The target is the PAH domain of the transcriptional regulatory protein SIN3 from Saccharomyces cerevisiae.

Target sequence: RPLNVKDALSYLEQVKFQFSSRPDIYNLFLDIMKDFKSQAIDTPGVIERVSTLFRGYPILIQGFNTFLPQG

Starting nanobody, numbered sequentially along the chain: QVQLVESGGGMVQPGGSLRLSCAASGFTFSDYAMSWVRRAPGKGPEWVSTIEARDGSTSYADSVKGRFTISRDNAKNTLYLQMNSLKPEDTALYYCTALGLVKGGGMYTFDYYWGQGTQVTVSS

Folding the sequences together gives this model.
Amino acid sequence: RPLNVKDALSYLEQVKFQFSSRPDIYNLFLDIMKDFKSQAIDTPGVIERVSTLFRGYPILIQGFNTFLPQG
Amino acid sequence: QVQLVESGGGMVQPGGSLRLSCAASGFTFSDYAMSWVRRAPGKGPEWVSTIEARDGSTSYADSVKGRFTISRDNAKNTLYLQMNSLKPEDTALYYCTALGLVKGGGMYTFDYYWGQGTQVTVSS
């Protein structure tokens, strides 16, 4: 199904809030997405890096599925 | 080169009104969902309102429904927030945000931008 803007906003705010005291982690998340935009990594590469970055935060890992289209 | 510049904040008494503006540049404004987010002193960010790019539909936090109105003027690349019946709990730094979503390469990606904020203080 198409990505809902509200769902994407909700997730991004959740990530930003979770790491409000750790802006380095938030910035690393943005860097992963930048690498995808520049075609330096593919979708499986993004999933692997996000899962590693958010280790210990399963809700954030699961919520990242918001950006994955159904197939 | 992306800029979101908020203005229109100030001091106002309870029950008063303010209109906030956000001037946008460096991206295709009409393609982005625009939001207002506020941060009260010592608190985390609170989403206030969103106006979507495509259908212009609006949504509001329960705490502001009926008092605040979000709007946009795509010809001027400007986002607005009309704030009426202001209360002391509305005191905060108000940020303009922009969210663009693009599908590519097997997933959605995003651009998510924030302005510097404009201060709103509601006090007698």

All structures and binding outcomes here are computed predictions, not measurements.

## Variant 1: G105R

Is G105R, in the binder's CDR3, deleterious to binding?

Result: No, it is predicted to be slightly advantageous, and it joins the baseline. Arginine keeps the backbone hydrogen bond that glycine makes to target T43, while binder K103 loses contact with target P69. These contacts do not explain the gain.

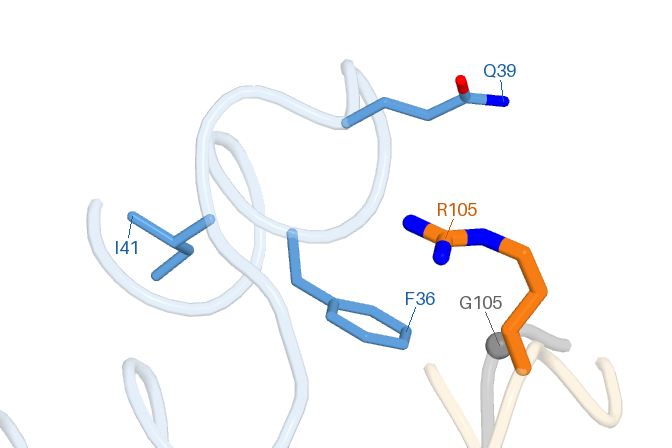
G105R beside target F36, Q39 and I41, with the old side chain gray, the new one orange and target residues blue. In every panel, a dashed line is a polar contact in that particular model; some don't hold up in repeat predictions, and the text doesn't count them.

## Variant 2: T50F and D111Q

Briefly, what do T50F in CDR2 and D111Q in CDR3 do to binding?

Result: They severely impair predicted binding, and the binder cannot be placed reliably. In the baseline, T50 grazes target V5 and L9, and D111 forms a salt bridge with target K37. Neutral glutamine cannot replace that charge pair, but this variant alone cannot apportion the blame.

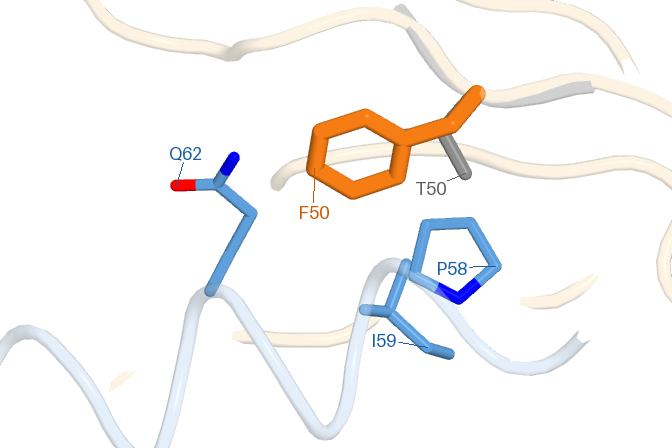
T50F with target P58, I59 and Q62, the old binder overlaid on the new pose.

## Variant 3: M107G

Should the CDR3 swap M107G go into an affinity-maturation round?

Result: No, it is predicted to undermine binding. Methionine nestles among target M33, F36, T43, V46, F64, F67 and L68, whereas glycine only skims a few residues there. Removing the side chain probably leaves this largely hydrophobic pocket empty.

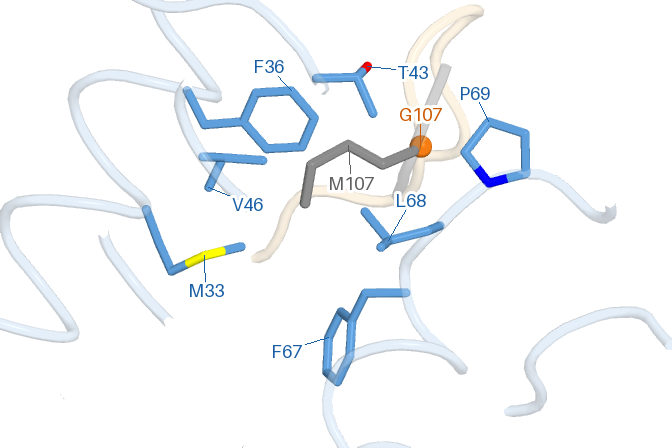
M107G among target M33, F36, T43, V46, F67, L68 and P69.

## Variant 4: F110D

Does F110D, in CDR3, tend to improve or spoil binding?

Result: It spoils predicted binding badly, leaving no dependable pose. The baseline's phenylalanine lies against target L12, F29, L30, M33 and F67. Burying a small, charged aspartate among these nonpolar side chains is likely to be costly.

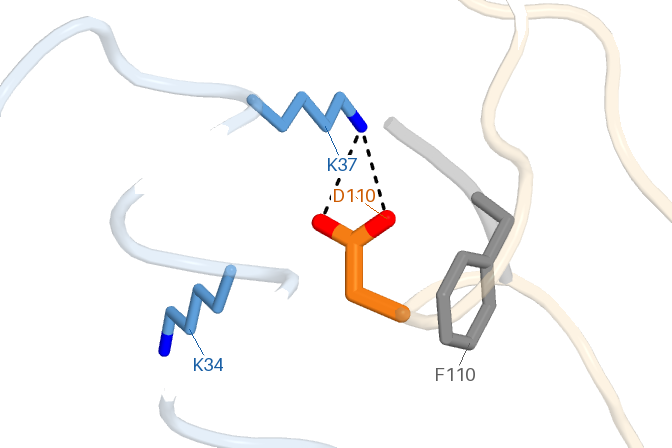
F110D with target K34 and K37, the old binder overlaid on the new pose.

## Variant 5: M107I

Is M107I harmful to binding?

Result: Yes, predicted binding is weaker. Isoleucine keeps target F36, V46 and L68 but loses M33, T43, F64 and F67. Hydrophobicity alone seems insufficient: a shorter, branched side chain apparently cannot follow the pocket as flexible methionine does.

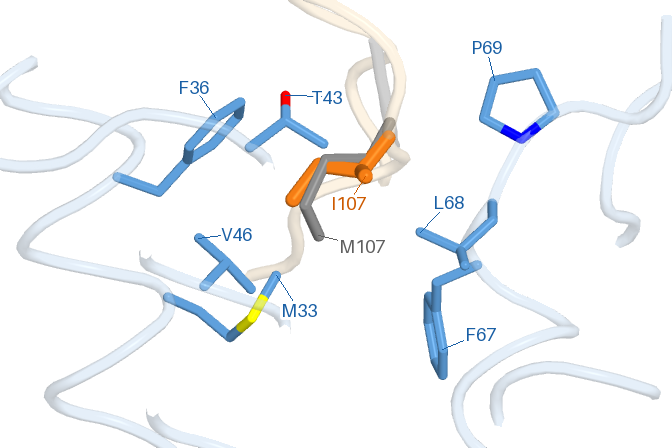
M107I among target M33, F36, T43, V46, F67, L68 and P69.

## Variant 6: S35Y and T50V

In short, how do S35Y in CDR1 and T50V in CDR2 affect binding?

Result: They impair it in the prediction. Tyrosine rests on target V5 and L9, where serine only brushes L9, and valine trades threonine's faint contacts for one with target K6. Meanwhile, binder A33 and W47 lose contacts, and Y108 loses its hydrogen bond to the backbone of target L3. Those losses may outweigh the new packing.

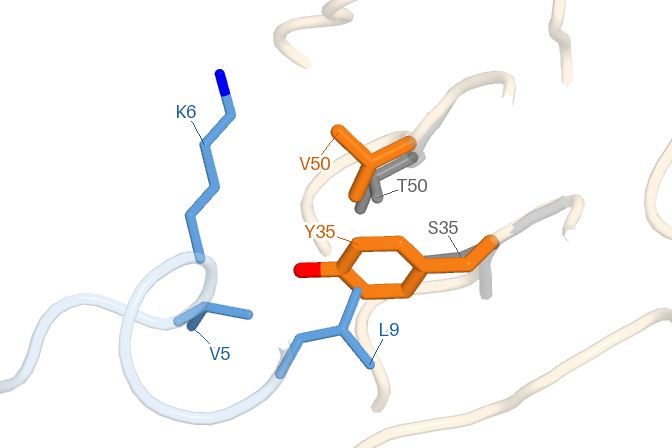
S35Y and T50V beside target V5, K6 and L9.

## Variant 7: L101M and M107F

Do L101M and M107F, both in CDR3, belong in affinity maturation?

Result: No, they sharply undermine predicted binding, and no credible complex emerges. The pair alters two hydrophobic sites: L101 against target L3, V5 and A8, and M107 in its pocket. A rigid ring may fit that pocket poorly, but neither swap is tested alone.

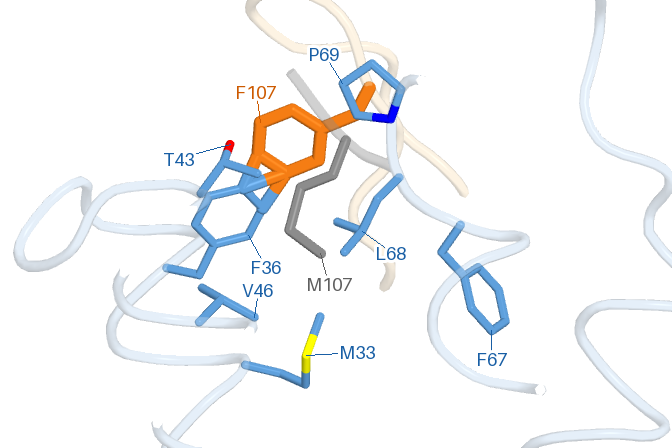
M107F among target M33, F36, T43, V46, F67, L68 and P69.

## Variant 8: T50M and Y112Q

Would you expect T50M in CDR2 and Y112Q in CDR3 to improve or spoil binding?

Result: They are predicted to spoil it slightly. Methionine makes fuller contact than threonine, against target K6 and L9. Glutamine keeps target L12 but gives up tyrosine's contact with L9 and hydrogen bond to E13, so a gain at one site may partly mask a loss at the other.

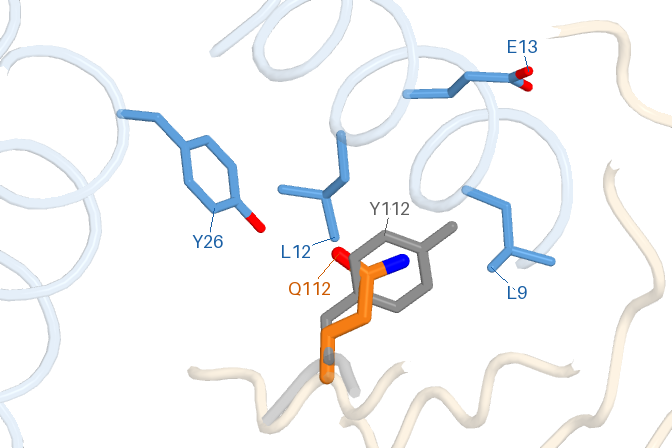
Y112Q beside target L9, L12, E13 and Y26.

## Variant 9: G106L

Is G106L, in CDR3, deleterious to binding?

Result: Yes, strongly so in the prediction. Like glycine, leucine only grazes target T43, L68 and P69. However, binder R105 and M107 lose their contacts with target T43, and F110 loses its backbone hydrogen bond to target K37. Glycine may permit a loop shape that leucine resists.

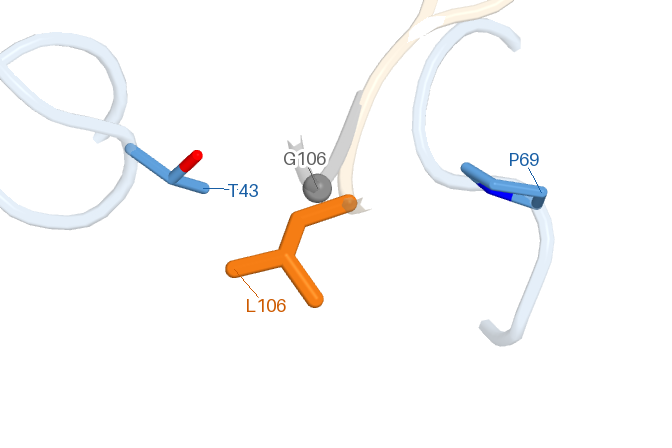
G106L beside target T43 and P69.

## Variant 10: T97Y

Briefly, what does T97Y, at the base of CDR3, mean for binding?

Result: It impairs predicted binding. Threonine has no lasting target contact, while tyrosine lies against target L9 and E13 and hydrogen bonds to E13 and K16. Binder Y108, though, loses its hydrogen bond to target L3, so the added bulk may shift the binder out of a better fit.

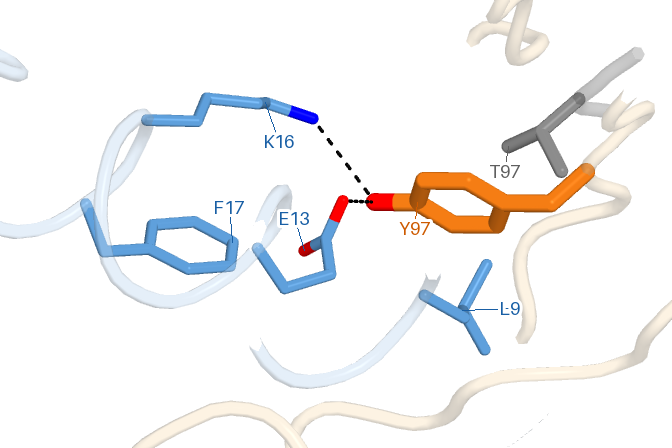
T97Y beside target L9, E13, K16 and F17.

## Variant 11: G100R

Should G100R, in CDR3, go into affinity maturation?

Result: Yes, it is predicted to boost binding, and it joins G105R in the baseline. Neither residue at position 100 touches the target consistently. Binder G106 gains a backbone hydrogen bond to target T43, while Y112 loses its bond to target E13. An effect on loop shape is possible, but the contacts offer no clear explanation.

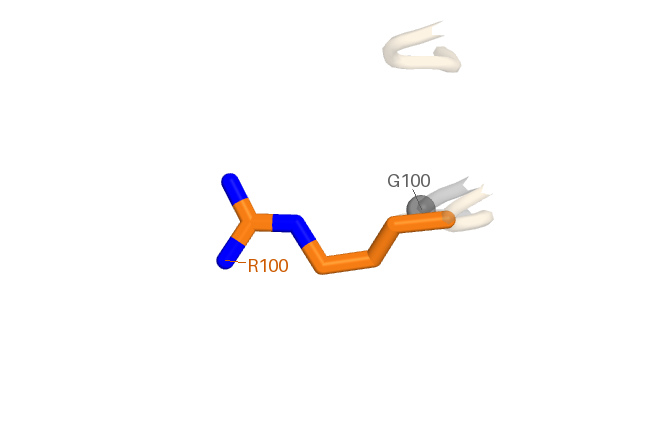
G100R, with no target residue near enough to be drawn.

## Variant 12: F110Y

Could you say whether F110Y tends to improve or spoil binding?

Result: It spoils predicted binding by a wide margin. Tyrosine retains target L12, M33 and F67 and the backbone hydrogen bond to K37, but loses F29 and L30. The pocket seems to have little tolerance for even one added hydroxyl.

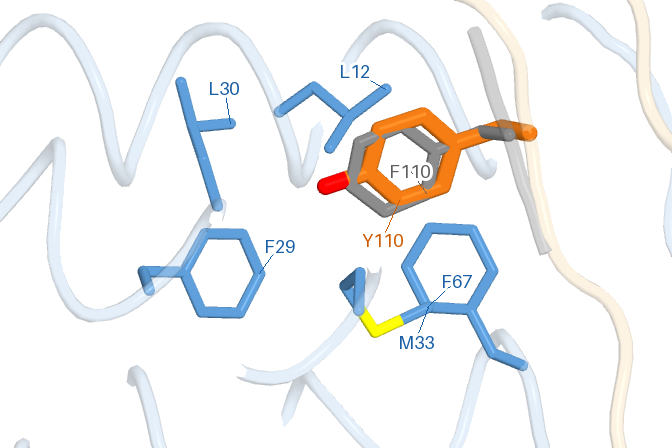
F110Y among target L12, F29, L30, M33 and F67.

## Variant 13: T50F

Is T50F on its own deleterious to binding?

Result: No, it is predicted to be about neutral, and the baseline keeps threonine. The ring turns a light touch on target L9 into packing against V5 and L9, while binder E52 loses contact with target V5. This points to D111Q as the likelier problem in variant 2, although the baseline has since changed.

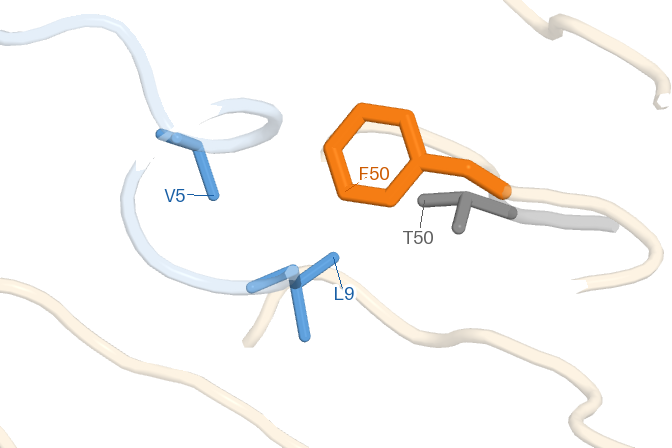
T50F beside target V5 and L9.

## Variant 14: E52F and L101N

In brief, how does binding respond to E52F in CDR2 and L101N in CDR3?

Result: Predicted binding is greatly impaired, and the pose becomes uncertain. In the baseline, E52 touches target V5, and L101 covers target L3, V5 and A8. Polar asparagine plausibly suits that nonpolar patch poorly, though E52F may also contribute.

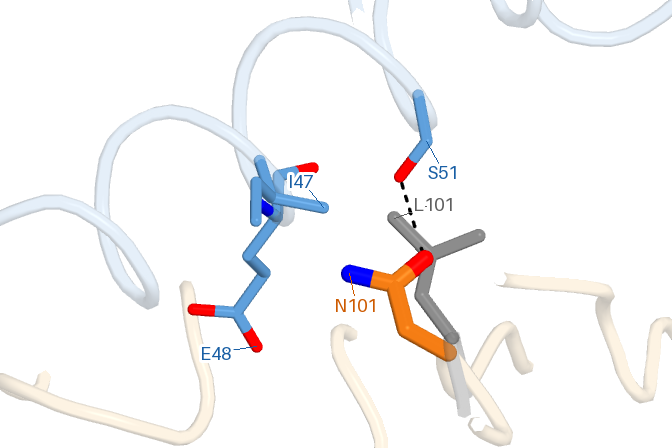
L101N with target I47, E48 and S51, the old binder overlaid on the new pose.

## Variant 15: G56D and G104L

Should G56D in CDR2 and G104L in CDR3 be taken into affinity maturation?

Result: Yes, together they boost predicted binding, and both enter the baseline. Neither glycine has a steady target contact, nor does the new aspartate, but leucine reaches target F36 and K37. Binder R105 now leans on target F36 and hydrogen bonds to its backbone, while M107 loses target T43 and F64. The new packing may explain the gain, but the swaps are not tested separately.

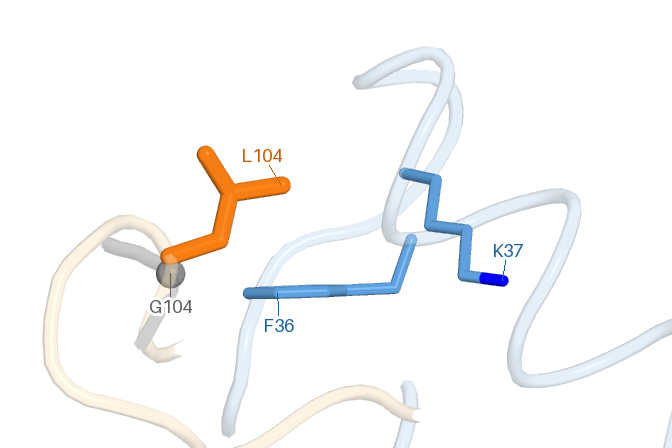
G104L beside target F36 and K37.

## Variant 16: L99W and Y108I

Are the CDR3 swaps L99W and Y108I likely to improve or spoil binding?

Result: They are predicted to spoil it severely. Tryptophan meets target V5 and L9, as leucine does. Isoleucine keeps tyrosine's packing on target L3 and F67 and its backbone pairing with F67, but loses the hydrogen bond to the L3 backbone. That loss, crowding by tryptophan, or both could be responsible.

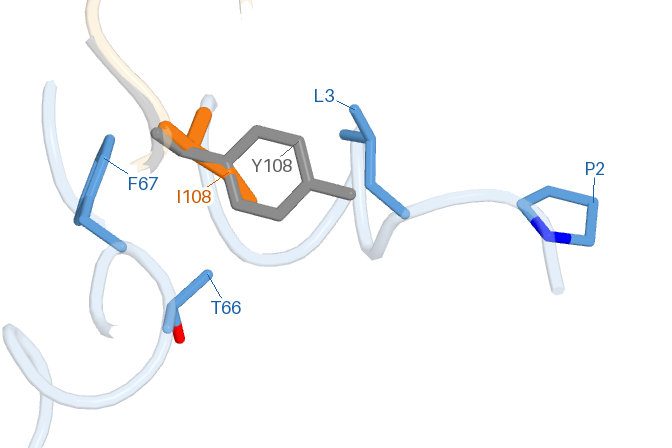
Y108I beside target P2, L3, T66 and F67.

## Variant 17: F110N

Is F110N detrimental to binding?

Result: Yes, predicted binding is far weaker. Like tyrosine, asparagine loses target F29 and L30 while keeping the backbone hydrogen bond to K37. Aspartate, tyrosine and asparagine differ in size and charge but all add polarity, which suggests that this pocket needs a fully nonpolar occupant.

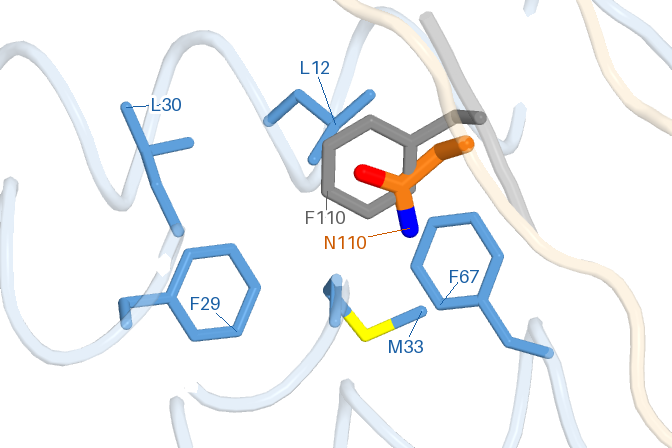
F110N among target L12, F29, L30, M33 and F67.

## What the predictions favor

The best design carries G56D, G100R, G104L and G105R. It has a confidently modelled interface and is predicted to bind far better than the start.

Final sequence: QVQLVESGGGMVQPGGSLRLSCAASGFTFSDYAMSWVRRAPGKGPEWVSTIEARDDSTSYADSVKGRFTISRDNAKNTLYLQMNSLKPEDTALYYCTALRLVKLRGMYTFDYYWGQGTQVTVSS

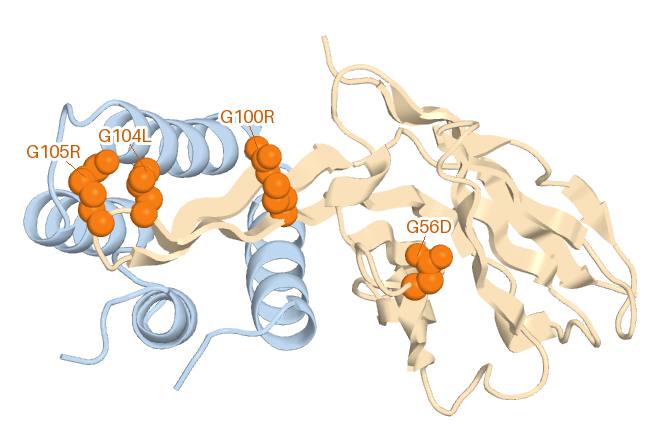
The final complex, target pale blue and binder pale orange, with side chains that differ from the start as orange spheres.

The predictions favor a binder whose CDR3 fills the target's hydrophobic pockets closely. The clearest preferences are phenylalanine at 110, reaching target F29 and L30, and long, flexible methionine at 107, against target M33, F36 and V46. Glycine at 106 seems to let the loop seat them.

With less certainty, because the evidence comes from paired swaps, they favor leucines at 99 and 101 against the target's N-terminal stretch, tyrosine at 108 to bond with the backbone of target L3, and an acidic residue at 111 opposite target K37. Arginine helps at 100 and slightly at 105, as does the combination of D56 with L104. Position 50 accepts threonine or phenylalanine.

The changes to avoid are polarity at 110, a shorter side chain at 107, and bulk at 97 or 106. Extra contacts do not by themselves improve predicted binding, particularly when they come at the expense of existing ones.